Substitutions in a nanobody against a Fulvivirga DUF4296 domain-containing protein

Target, the DUF4296 domain-containing protein: MKIFKIFLLSWILVGCSKGNEVPEDIVAKDKLVPLMLDIYLAEVKLSNLKIVRDTAVSIFETYEGYLFEKHNIDREQYMKSMTYYYDHTEELELIYEALLDTLTVRETKLKAIEDAKMAKRDSLKKRK

Starting nanobody, numbered sequentially along the chain: EVQLVESGGGLVQAGGSLRLSCVASGIIDGGDLMAWYRQPPGNERDWVATIVGGATRYADSVKGRFTVSRDNAKNTLYLQMNSLEPEDTATYYCWDFASDIWGQGTLVTVSS

Co-folded model of the target and the binder:
């Protein structure tokens, strides 16, 4: 008679899916993504202004500092976090997926606004 | 929605001073970036100065003569213009980055 503990560990690893667990000194993805988006949108808006490039860069750097403060993220911790995520492809993919999802939602809203604006304009043309 | 109203423009002799005001209606609650632009007669709109948080930036043509400041309690952006020159003659506009809204402008004419 033998006791077979089959450790069929199904190593089901309790495999916790740990979406946002990162080293303590790294900014979590869900906190990082909103800042990254605000920086990107600020770059785009400032690039549409007719300002000399060197001046635009200076203004952007100052506004970027405001964004770090607004999001309560330290600039050095941000840079370290970006380096960490670039070295961790799976986590980086989750960041870019979140960025694209957020931009897609905003783009869909903007398109709906533009479509409504054009439909109103077209309706006015038909009445004339 | 935010509306911006400039005032303080007028006729001044070269070497004189003016202070422009830009009063925002409604609540300014997200944008810490505001700017002054100017449009000389027959020309395109040119950047003059920016305030972002407590920091300021100026076009080279106005450095040392113009000062931008803000009174958040009054929702007002200021442009102090000293040592005015005839080439400072323009319509001056304030601009809010967050809302992308411009004021109607105030005319400054500097006579020699």
């Amino acid at each position: 008679m033998k006791i077979f503990k089959i450790f069929l560990l199904s190593w089901i690893l309790v495999g916790c899916s740990k979406g946002n667990e990162v080293p303590e000194d790294i900014v979590a993805k869900d906190k990082l993504v909103p800042l990254m988006l605000d920086i990107y949108l600020a770059e785009v808006k400032l690039s549409n202004l007719k300002i000399v490039r060197d001046t635009a860069v200076s203004i952007f750097e100052t506004y970027e500092g405001y964004l770090f403060e607004k999001h309560n993220i330290d600039r050095e911790q941000y840079m370290k976090s970006m380096t960490y995520y670039y070295d961790h492809t799976e986590e980086l993919e989750l960041i870019y997926e979140a960025l694209l999802d957020t931009l897609t939602v905003r783009e869909t809203k903007l398109k709906a606004i533009e479509d409504a604006k054009m439909a109103k304009r077209d309706s006015l043309k038909k009445r004339k | 929605e935010v509306q911006l109203v400039e005032s303080g423009g007028g006729l001044v002799q070269a070497g004189g001073s003016l202070r422009l005001s830009c009063v925002a209606s409604g609540i300014i609650d997200g944008g810490d970036l505001m700017a002054w632009y100017r449009q000389p007669p027959g020309n395109e709109r040119d950047w003059v100065a920016t305030i972002v948080g407590g920091a300021t930036r100026y076009a080279d043509s106005v450095k040392g003569r113009f000062t931008v400041s803000r009174d958040n309690a009054k929702n007002t952006l200021y442009l102090q213009m000293n040592s005015l020159e005839p080439e400072d003659t323009a319509t001056y506009y304030c601009w809010d980055f967050a809302s992308d809204i411009w004021g109607q402008g105030t005319l400054v004419t500097v006579s020699s």

All structures and effects on binding described here are computed predictions, not laboratory measurements.

The V52Y+F97I mutant's predicted affinity for the target decreases. In the parent, V52 in CDR2 rests against target T62 and Y63, while F97 in CDR3 packs against target A42, K45, L46 and Y63. The mutant has no reliable bound arrangement. Tyrosine may crowd the first site and isoleucine may underfill the second, but the effects cannot be separated. The starting design remains the parent.

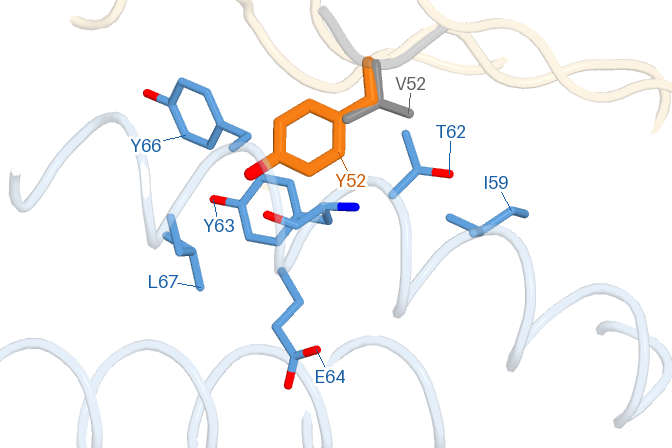
V52Y overlaid on the parent's pose near target T62, Y63 and Y66, with the old side chain gray, the new one orange and target residues blue. In every panel, a dashed line is a polar contact in that particular model; some don't hold up in repeat predictions, and the text doesn't count them.

Per the model, F97R probably impairs recognition of the target, and it is dropped. The parent's phenyl ring lies against a largely nonpolar helical patch, with its backbone hydrogen-bonded to target K45. Arginine gives no well-defined complex, plausibly because it removes the ring and brings a positive charge close to that lysine.

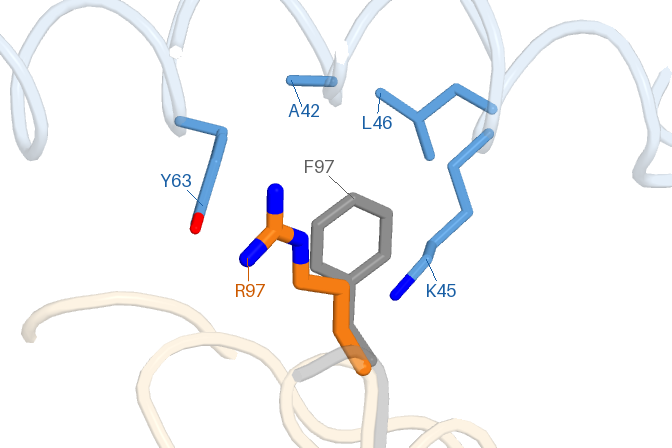
F97R overlaid on the parent's pose, with target A42, K45, L46 and Y63.

If you make T50Q+A98N in this binder, predicted binding goes down. The parent's T50 in CDR2 packs against target I59, and A98 in CDR3 makes a backbone hydrogen bond to target K45. Both replacements are larger and more polar, which may suit the isoleucine contact poorly or disturb the loop. The mutant's placement is uncertain, and neither substitution is kept.

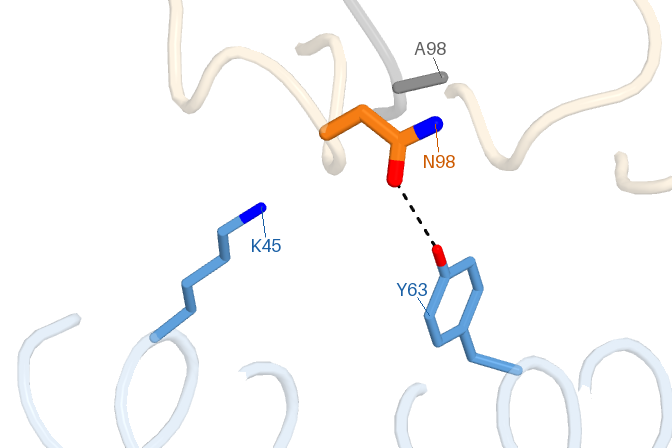
A98N beside target K45 and Y63.

The G30D+L33I+T50R mutant's computed affinity decreases, so the parent stands. In its CDR1, G30 hydrogen-bonds through the backbone to target Y66, and L33 lies against target I59 and Y63. No dependable pose emerges for the mutant. Putting a long, charged arginine where T50 meets the nonpolar I59 is one possible cause, though nothing isolates it.

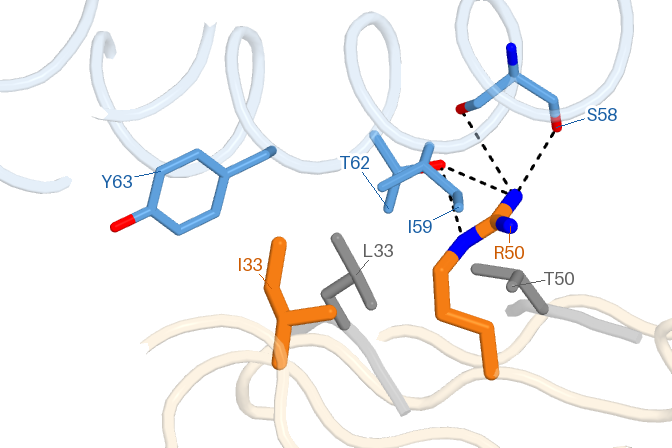
T50R and L33I with target S58, I59, T62 and Y63.

According to the model, G30W+L33V+F97E probably weakens recognition, and the mutant is set aside. It swaps a flexible glycine for a bulky ring, shortens the side chain facing target I59 and Y63, and replaces the CDR3 phenyl ring with a carboxylate. The model cannot settle on a complex. Any attraction between E97 and target K45 seems insufficient to offset these changes.

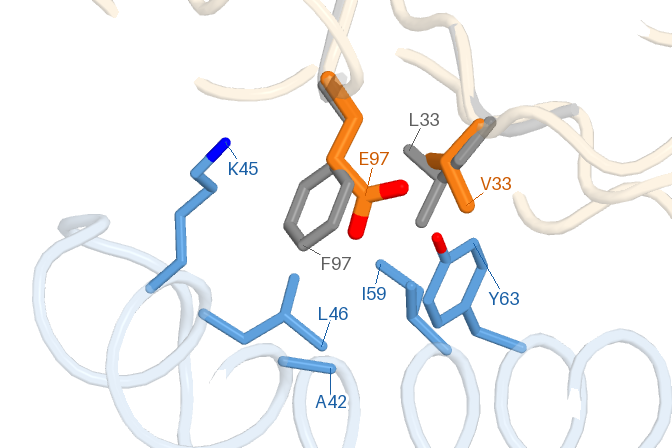
F97E and L33V overlaid on the parent's pose, with target A42, K45, L46, I59 and Y63.

With V52N+A98E, binding is expected to go down, and neither is retained. Asparagine puts a polar amide where valine packs against target T62 and Y63. Glutamate adds a charge near target K45, but the parent's hydrogen bond there uses the backbone and needs no such side chain. The mutant docks too uncertainly to show which change matters.

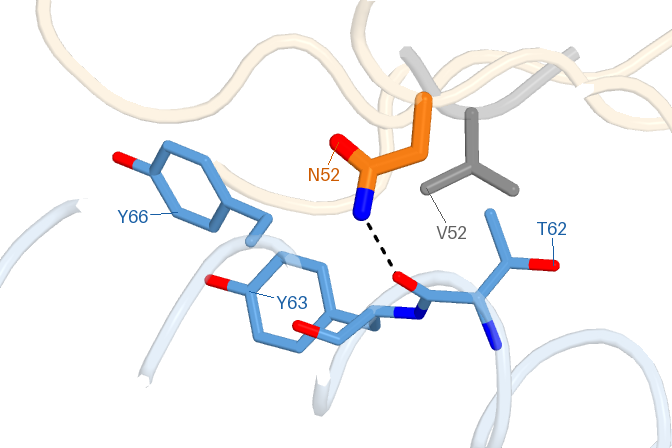
V52N with target T62, Y63 and Y66.

The V52N+R57S+D100Y mutant's modelled affinity decreases. The parent's R57 in CDR2 hydrogen-bonds to target S58 and T62, and serine may be too short to reach them. D100 in CDR3 only grazes target K45. No credible pose is found, and the parent is unchanged. V52N recurs from the previous mutant, which makes it a suspect without establishing its role.

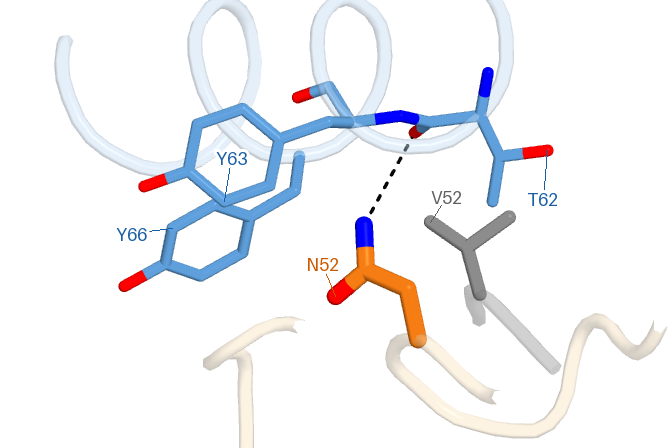
V52N in the triple mutant, beside target T62, Y63 and Y66.

Per the model, L33Y+A98G probably impairs recognition, and the pair is discarded. Tyrosine brings a ring and a hydroxyl to the leucine's contact with target I59 and Y63, while glycine may loosen the CDR3 backbone that bonds to target K45. With the mutant's position unresolved, either explanation remains open.

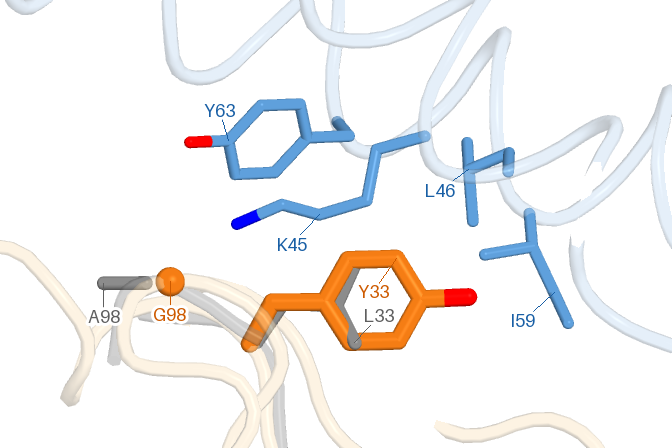
L33Y and A98G overlaid on the parent's pose, with target K45, L46, I59 and Y63.

If you make A55V, predicted binding stays about where it is. A55 in CDR2 just brushes target T62, and the larger valine packs against it. The extra contact brings no clear benefit, which suggests a peripheral position with room to spare. A55V is not carried forward.

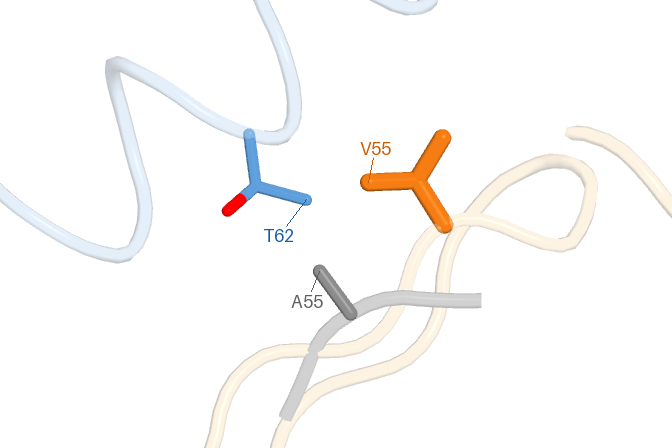
A55V next to target T62.

The V52I+D100L mutant's predicted affinity decreases, leaving the parent in place. Isoleucine adds just one carbon to the side chain facing target T62 and Y63, and leucine removes a negative charge near target K45. The complex is no longer well determined. A tight fit at binder position 52 or a useful charge at 100 could account for this.

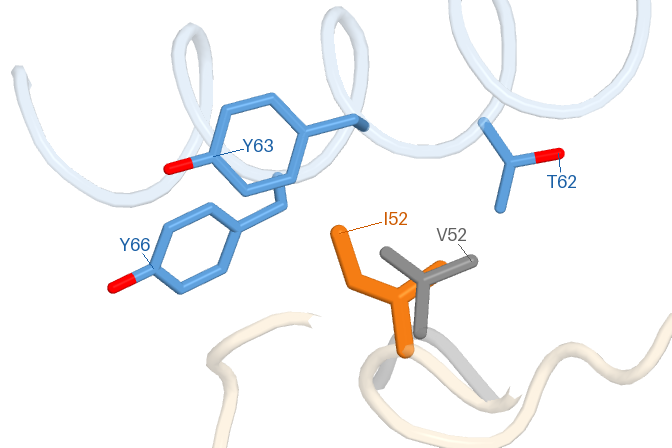
V52I overlaid on the parent's pose, with target T62, Y63 and Y66.

The model indicates that L33G+F97L+A98V probably harms recognition, so it goes no further. Glycine removes the side chain that meets target I59 and Y63, leucine offers less surface than phenylalanine to the patch around target L46, and valine adds branching beside the backbone bond to target K45. Thinner packing on both sides of target Y63 may be why no convincing pose appears.

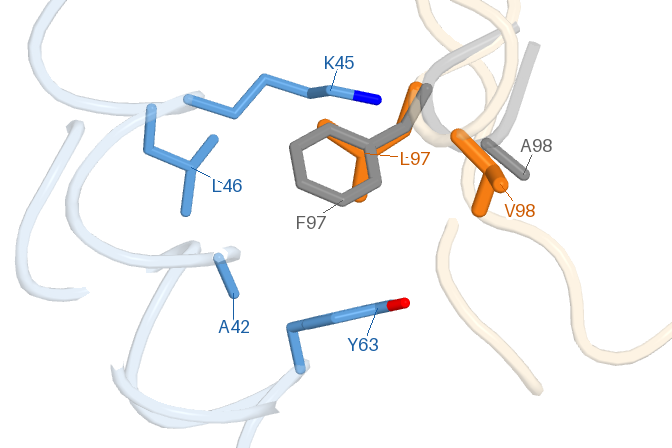
F97L and A98V overlaid on the parent's pose, with target A42, K45, L46 and Y63.

Make L33I+A55V+F97L, and computed binding goes down. All the side chains stay hydrophobic, yet the mutant cannot be placed reliably and is dropped. A55V is tolerated alone, so suspicion falls on the other substitutions. Every replacement of F97 so far removes the aromatic ring and comes with a poorer prediction, suggesting that its flat face matters against target A42, K45, L46 and Y63.

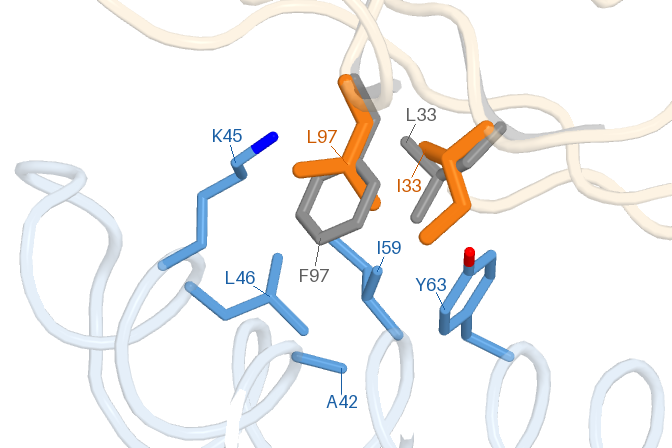
F97L and L33I overlaid on the parent's pose, with target A42, K45, L46, I59 and Y63.

The L33Y+V52I+D100N mutant's expected affinity decreases, and it is not adopted. It enlarges both L33 and V52, which each touch target Y63 in the parent, and neutralizes the aspartate near target K45. Crowding around Y63 is conceivable, but the model offers no trustworthy geometry to check.

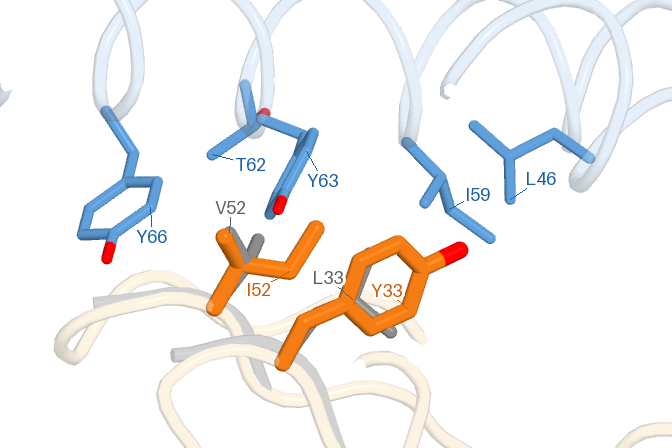
V52I and L33Y overlaid on the parent's pose, with target L46, I59, T62, Y63 and Y66.

Per the model, V52L probably impairs recognition. This conservative change alone leaves the binding mode undefined, so the valine stays. Tyrosine, asparagine, isoleucine and leucine at this position all appear in poorer mutants, although only leucine is tested by itself. The likely reading is that the space against target T62 and Y63 fits a compact, nonpolar side chain closely.

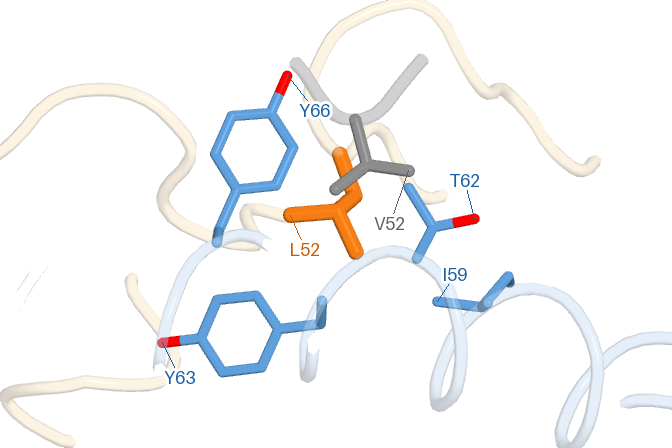
V52L with target I59, T62, Y63 and Y66.

If you make L33F, predicted binding stays roughly put. Phenylalanine packs against target I59 and Y63 just as leucine does, and the parent keeps L33. This site evidently has room for a ring, so ring size alone is unlikely to explain the mutants containing L33Y. Their hydroxyl or their accompanying substitutions are better candidates.

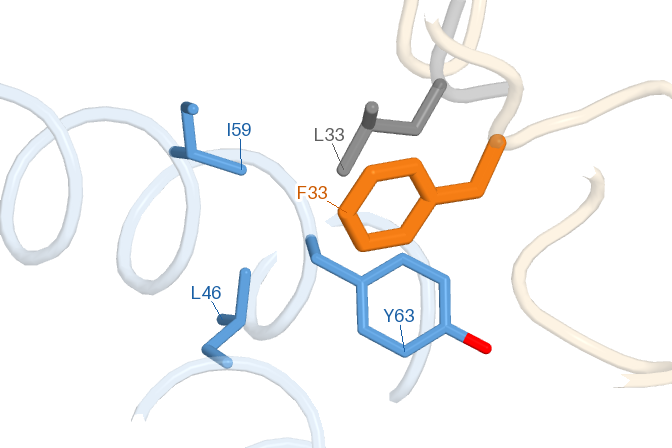
L33F with target L46, I59 and Y63.

The R57Y mutant's predicted affinity increases greatly. The arginine hydrogen-bonds to target S58 and T62. Tyrosine keeps a hydrogen bond to T62 and also packs against T55, S58 and I59 along the same target helix. A rigid ring with a polar tip probably suits this mix of hydroxyl and nonpolar groups better than a flexible, charged chain does. R57Y becomes the parent.

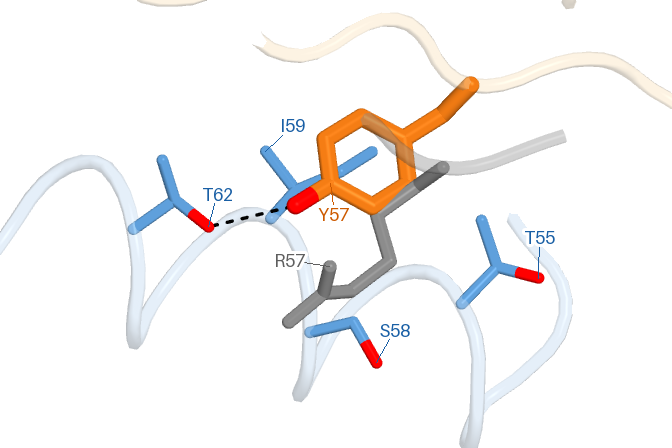
R57Y with target T55, S58, I59 and T62.

Per the model, adding G53A+F97Y probably enhances recognition. G53 in CDR2 has no consistent target contact, whereas alanine's methyl group packs against target Y66. Y97 preserves the phenylalanine's packing and its backbone bond to target K45, and adds a hydrogen bond to the backbone of target A42. Elsewhere, binder D32 gains a hydrogen bond to target Y66, binder L33 packs against target L46, and binder D100 against target K45. Keeping the ring while adding a polar anchor is a plausible benefit, but its share cannot be separated from the alanine's. Both substitutions join R57Y in the parent.

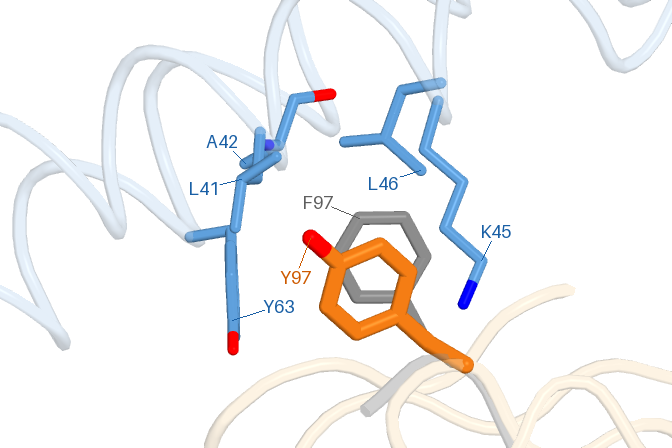
F97Y with target L41, A42, K45, L46 and Y63.

If you make D32G+L33I+A98S in this parent, predicted binding goes up, and all three are kept. D32 in CDR1 packs against and hydrogen-bonds to target Y66, while glycine only skims target Y63 and Y66. Binder D29 now takes up both interactions with Y66, perhaps because glycine lets the loop rearrange, and binder Y57 gains a hydrogen bond to the backbone of target S58. I33 keeps the leucine's packing against target L46 and Y63. S98 loses what is by now a faint contact with target K45. The substituted residues' own contacts do not explain the gain, and none can be credited alone. L33I also occurs in earlier, poorer mutants, so their results cannot be read as a verdict on it.

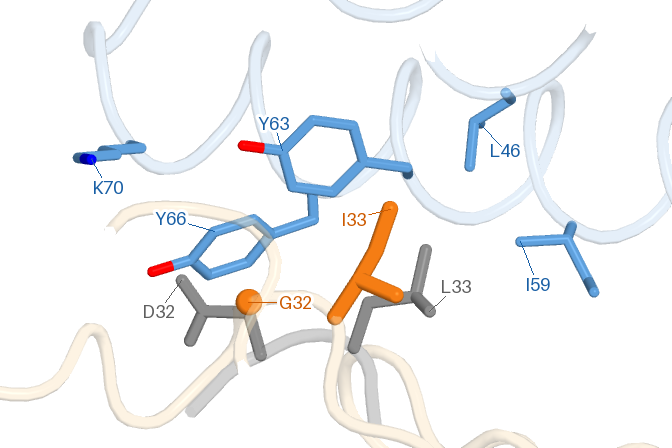
L33I and D32G with target L46, I59, Y63, Y66 and K70.

The best design is therefore D32G+L33I+G53A+R57Y+F97Y+A98S, predicted to bind far better than the start and with a confidently modelled interface.

Its sequence: EVQLVESGGGLVQAGGSLRLSCVASGIIDGGGIMAWYRQPPGNERDWVATIVAGATYYADSVKGRFTVSRDNAKNTLYLQMNSLEPEDTATYYCWDYSSDIWGQGTLVTVSS

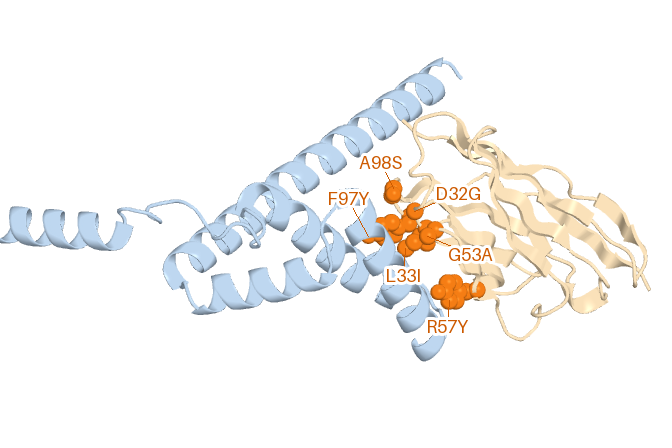
The whole final complex, with the target pale blue, the binder pale orange and side chains that differ from the start as orange spheres.

For this target, the predictions favor tyrosines at binder positions 57 and 97, each combining ring packing with hydrogen bonding. Y57 covers target T55, S58 and I59 and bonds to T62 and the S58 backbone; it is the only substitution shown to help by itself. Y97 lies against target A42, K45 and Y63 and bonds to the A42 backbone.

Between them, the models favor compact side chains in CDR2, with T50 against target I59, V52 against target T62 and Y63, and A53 against target Y66. Binder position 33 takes a nonpolar residue, whether leucine, isoleucine or phenylalanine, against target Y63 and its neighbors. The nanobody's framework contributes too: W47 packs against target I51 and T55, and Y37 bonds to the backbone of target L49, a loop residue that W95 in CDR3 also packs against. Acidic residues complement the surrounding lysines, with salt bridges from binder D29, E44 and D100 to target K70, K50 and K45 respectively, though their individual value is untested.

The predictions argue against losing the aromatic ring at binder position 97 and against enlarging V52. More tentatively, since the evidence comes from combined substitutions, they disfavor a polar residue at 52, long polar side chains at 50 and removal of the charge at 100. Extra nonpolar bulk at 55 is tolerated but brings no clear predicted gain.